The target is a nucleotidyltransferase domain-containing protein from an Elusimicrobiota bacterium.

Target sequence: MLNEIEKKAVGELIEKLKETYGENLVKVILYGSKARGNSTEDSDIDIMIILRDFKNKVEEIKKVSAIVSSINFIYEVFISPVILRKNDYETGNLLLVRNVIKEGFDLWMK

Starting minibinder: SEEQIKQFADLVLESLKEVVPEDIIKEIEKDLVTFLFELADKYKNSDNQEQRQAISDDVDKFFNKFLGKDSKVKRKIREIKAMFINAFIN

Folding the sequences together gives this model.
Amino acid sequence: MLNEIEKKAVGELIEKLKETYGENLVKVILYGSKARGNSTEDSDIDIMIILRDFKNKVEEIKKVSAIVSSINFIYEVFISPVILRKNDYETGNLLLVRNVIKEGFDLWMK
Amino acid sequence: SEEQIKQFADLVLESLKEVVPEDIIKEIEKDLVTFLFELADKYKNSDNQEQRQAISDDVDKFFNKFLGKDSKVKRKIREIKAMFINAFIN
């Protein structure tokens, strides 16, 4: 689970994502070892970001990476984001998505 | 697509320029696009946590050929590995 510093970092991430994406932001989900409760202090904070849609994933990676890099530096944490379209998340075609549905925590949802 | 691979290569190189000398950037640039095409082919149906670790390992192998162990470089490579995973997990 997230410690107090990690909670602050994730809170700032969510606020920046809401500013950046507005209505296009559908969900922010904690997954991986932090969600399962078997993490160490050095474990990544695995975050899945669900957007309604996008045309160019590289452009979305660029935007999100800039936000995340700043937060990682300030809070000395390591957020590892993955961006998916709502449709890809809902169809469940990816095994990663299936694991997130079973074990993840919705940190924010529209 | 080839255009997205080239865009991603540019993003990776730009991020590295913050902590890596220009002569090393030029060496990485020579091989990076080919490496990205190889990754795209290898992981085009990547959909599980094991492939996530395999992507991370492949990225480490690639960059270890060029980069030292400085703490700023290590932190930047960890960020770049996260970008690779984001790009290659569909």

All structures and binding effects described here are computed predictions, and none has been measured.

What does I89V do at the end of the binder's fourth helix?

Prediction: binding is essentially unchanged, and the starting design remains the incumbent. Either residue hydrogen-bonds to target K57 through its backbone, which a shorter side chain can leave intact.

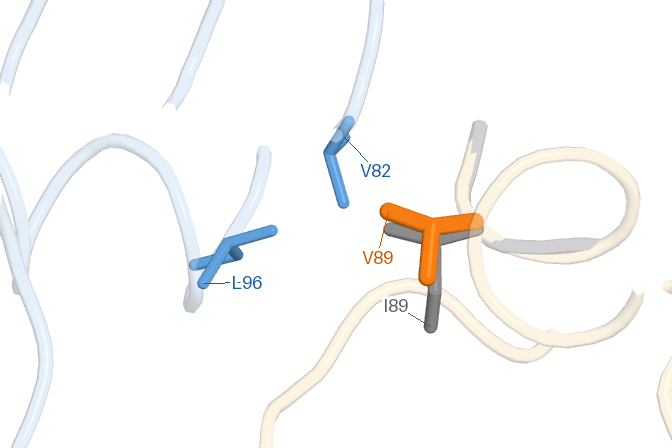
I89V near target V82 and L96, with the old side chain gray, the new one orange and target residues blue. Here and below, any dashes link polar atoms that lie close in one sampled model; only those that persist from model to model count as bonds in the text.

How does D41E + N86D, in helices 2 and 4, fare?

Prediction: binding is weaker, so the pair is dropped. Binder position 41 has no steady target contact either way. D86 gains a salt bridge to target K57 but loses asparagine's packing and backbone hydrogen bond at target P81. This step cannot say which substitution is responsible.

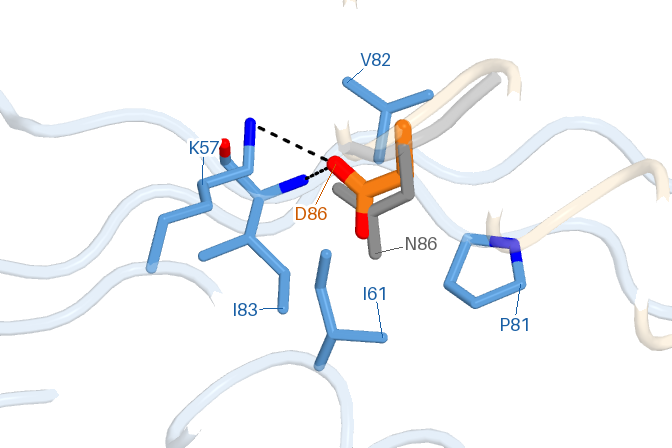
N86D with target K57, I61, P81, V82 and I83.

What about Q4M + E79F, in helices 1 and 4?

Prediction: the pair weakens binding and is set aside. M4 packs against target V58, which glutamine only grazed. F79 trades a hydrogen bond to target S69 for packing on S65, V68 and P81. Meanwhile, binder F8 loses target V58, and binder D47 loses target L94 and L95. The new hydrophobic contacts may come at the expense of the fit elsewhere.

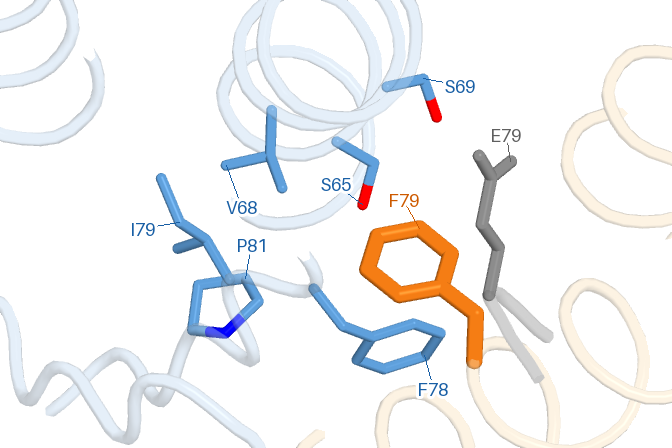
E79F with target S65, V68, S69, F78, I79 and P81.

What happens with N48P, in the loop before helix 3?

Prediction: binding is stronger, and this design becomes the incumbent. Asparagine packed on target L95, while proline makes no steady contact. However, binder Q49, E50 and I89 now pack on target L96, L95 and L84, respectively. Proline restricts the backbone and may position its neighbors better, apparently outweighing the lost contacts of binder D47 with target L94 and binder R52 with target Y31.

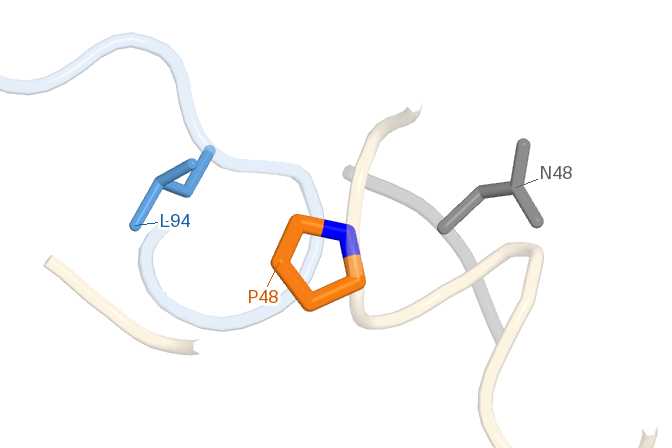
N48P near target L94, with the old binder laid onto the new pose.

How does helix 4 take R75S + E79S?

Prediction: binding is much weaker, and the incumbent stays. Binder R75 only brushed target N72, V77 and F78, and serine makes no steady contact. S79 gives up glutamate's hydrogen bond and packing with target S69, and merely grazes F78. Serine is probably too short to reach across here, though the two effects are not separated.

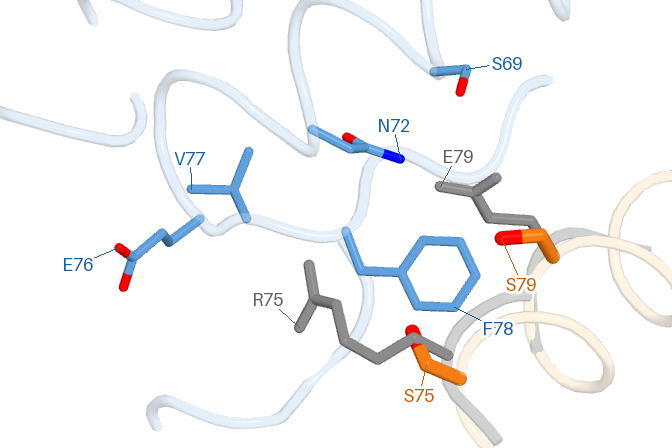
R75S + E79S with target S69, N72, E76, V77 and F78.

What follows from L11V + S46K, in helix 1 and the loop before helix 3?

Prediction: stronger binding, so both substitutions carry forward. V11 keeps leucine's packing on target K62 but loses I61, and binder position 46 has no steady contact before or after. New hydrogen bonds link binder K76 to target S69 and binder E79 to target N72. Helix 4 may settle more favorably, but neither substitution can be credited alone.

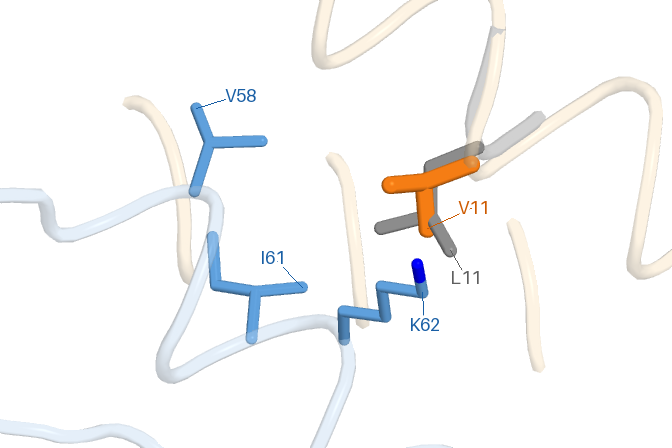
L11V with target V58, I61 and K62.

What does Q49E do in that same loop?

Prediction: binding becomes stronger, giving a new incumbent. Glutamine packed on target L96, and glutamate packs on both L95 and L96, although binder R52 loses its salt bridge to target D46. Fuller coverage of the leucines may explain the gain, as the new charge forms no salt bridge with the target.

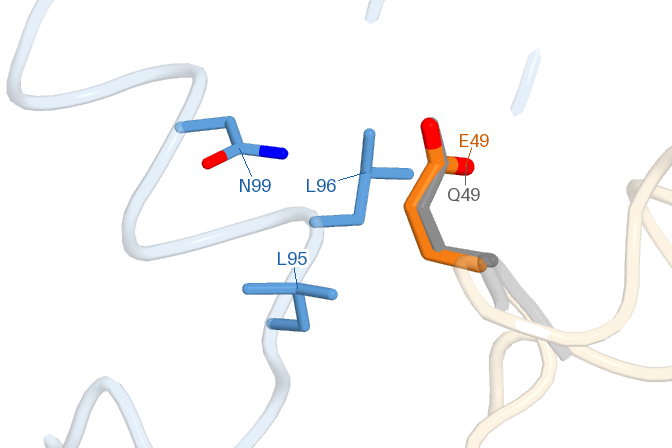
Q49E with target L95, L96 and N99.

Does S71K, in helix 4, make a difference?

Prediction: binding stays about the same, and the substitution is not kept. Neither side chain has a steady target contact, consistent with a position outside the interface.

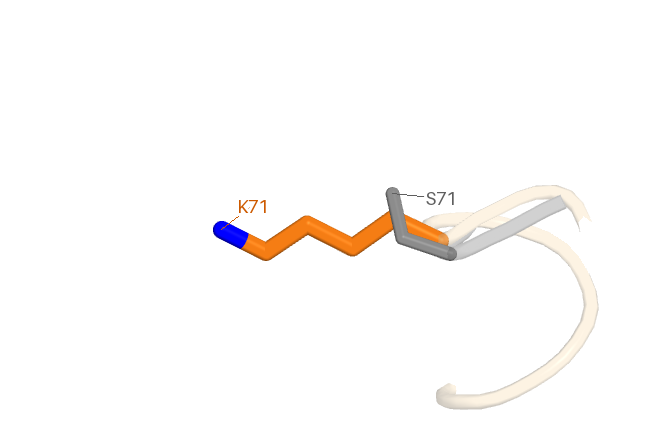
S71K, with no target residue close enough to be drawn.

How does E50Y + N86S, in helices 3 and 4, compare?

Prediction: binding is far weaker, and the pair is discarded. Y50 loses glutamate's packing on target L95. S86 keeps its backbone bond to target K57, its packing on I61 and its bond to the I83 backbone, but loses the side-chain bond to K57 and the contacts with P81 and V82. Binder D47 and E49 also lose interactions with the target leucines. Binder R52 regains target Y31 and D46, apparently without compensating. Either substitution could drive the decline.

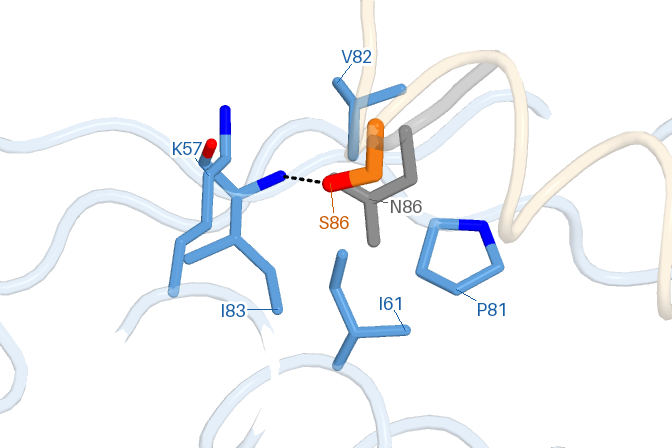
N86S with target K57, I61, P81, V82 and I83.

What comes of E49Q + R78E, in the loop and helix 4?

Prediction: much weaker binding leaves the incumbent in place. Q49 undoes an earlier gain and loses target L95. Binder R78 had a salt bridge to target D44, a hydrogen bond to the D42 backbone and packing on F78, and glutamate keeps none of these. A negative charge facing this acidic loop plausibly adds to the cost, though R78E is not tested alone.

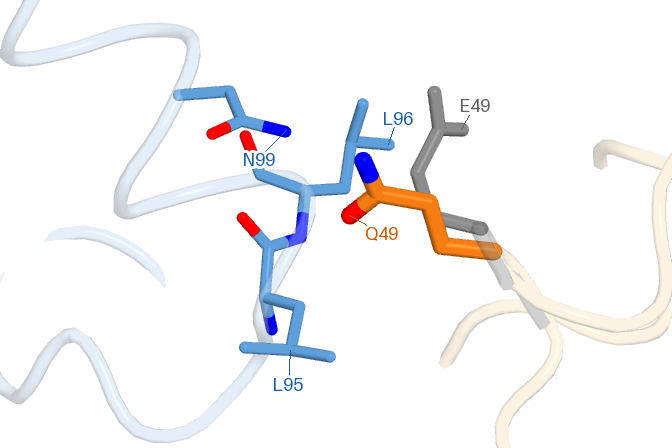
E49Q with target L95, L96 and N99.

What is the effect of A82H, in helix 4?

Prediction: binding is weaker, so alanine stays. Alanine simply packed on target S80, while histidine adds hydrogen bonds to target D44 and S80 and packing on F78. These contacts do not explain the decline. The ring may crowd the site or be costly to remove from water.

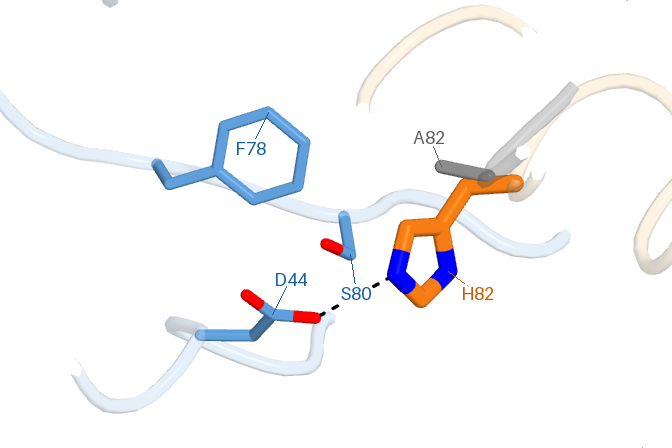
A82H with target D44, F78 and S80.

How does N86D fare on its own?

Prediction: binding is about level, and the incumbent keeps N86. Aspartate forms a salt bridge with target K57, still packs on I61 and V82, and retains the bond to the I83 backbone while losing the one to P81. The exchange looks roughly even. The predicted weakening from D41E + N86D may therefore reflect D41E or the different background.

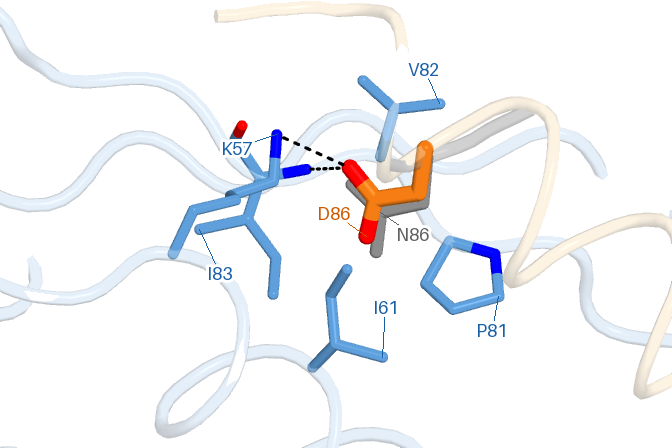
N86D with target K57, I61, P81, V82 and I83.

What about D47S, in the loop before helix 3?

Prediction: this weakens binding and is not adopted. Binder D47 packed on target L95 and hydrogen-bonded to its backbone, whereas serine makes no steady contact. Binder F8 also loses target I61. Aspartate seems to help anchor the loop.

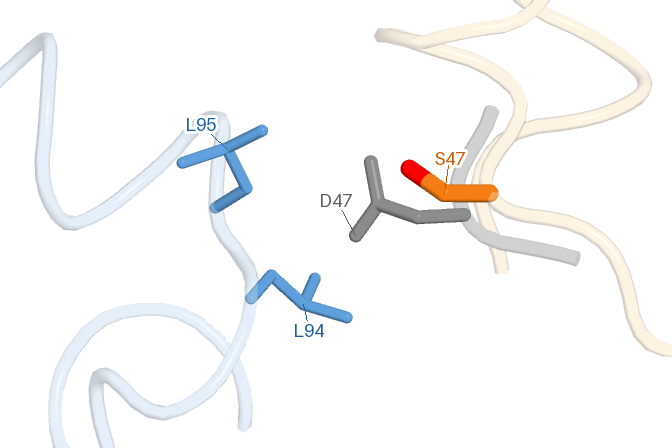
D47S with target L94 and L95.

What does A87S do in helix 4?

Prediction: there is no appreciable change in binding, and the incumbent stands. Both residues only skim target I61, so the hydroxyl probably has little to gain or disturb.

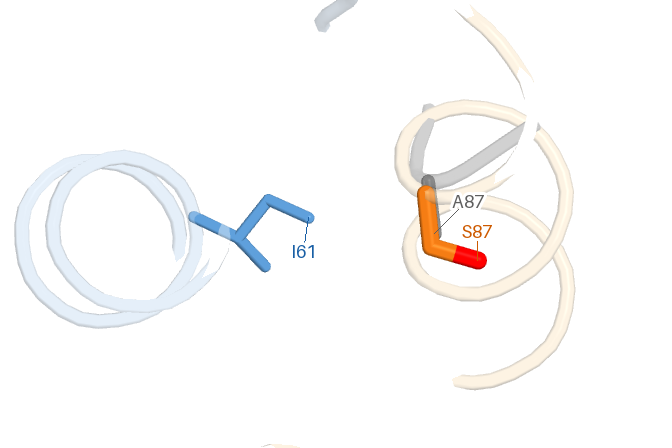
A87S beside target I61.

What happens with N86L, one position earlier?

Prediction: binding is far weaker, and asparagine is retained. Leucine packs on target I61, V82 and I83, but the hydrogen bonds to K57 and the backbones of P81 and I83 all disappear. Since the similarly sized aspartate is tolerated, the site seems to need polar groups as well as shape.

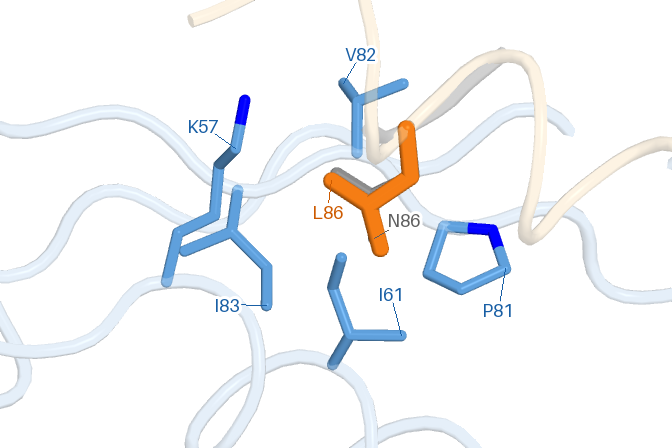
N86L with target K57, I61, P81, V82 and I83.

How does N90R fare at the binder's C terminus?

Prediction: binding holds about steady, and the substitution is left out. Both residues make only glancing contact around target K57, L84, R85 and D88, and arginine forms no steady salt bridge with D88.

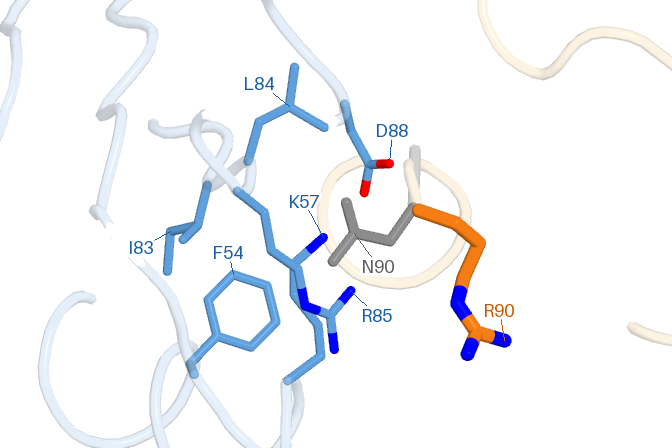
N90R with target F54, K57, I83, L84, R85 and D88.

The best design overall carries L11V + S46K + N48P + Q49E. Its predicted binding is much stronger than the starting design's, and its interface is modelled with confidence.

Final minibinder: SEEQIKQFADVVLESLKEVVPEDIIKEIEKDLVTFLFELADKYKNKDPEEQRQAISDDVDKFFNKFLGKDSKVKRKIREIKAMFINAFIN

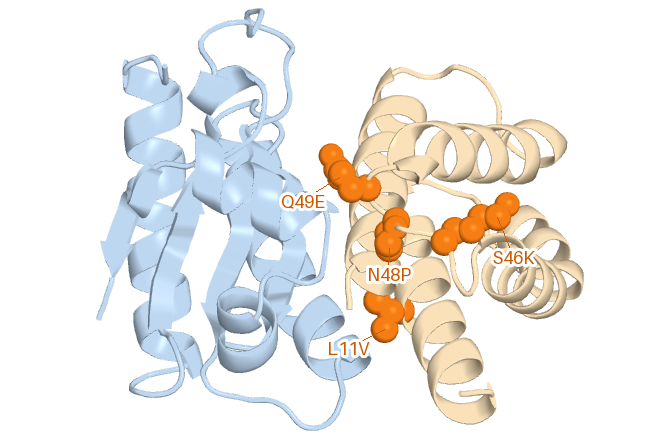
The final complex, with the target pale blue, the binder pale orange and side chains that differ from the start as orange spheres.

The predictions favor a binder whose fourth helix combines packing with well-placed polar groups. Binder position 86 suits asparagine or aspartate, bonding to target K57 and the I83 backbone. R78 supplies a positive charge for target D44, and the long polar side chains at 75, 76 and 79 reach target S69 and N72, although the evidence for 75, 78 and 79 comes from paired substitutions. A small alanine at 82 fits against target S80. Binder F8, V11 and M83 provide hydrophobic packing along the target helix spanning V58 to S65.

At target L95 and L96, the predictions favor binder D47, E49 and E50 for contact, with P48 probably shaping the loop. They argue against leucine at 86, histidine at 82 and serine at 47, and less directly against reversing the charge at 78 or shortening 75 and 79 together. The substitutions tried at binder positions 71, 87, 89 and 90 make little predicted difference.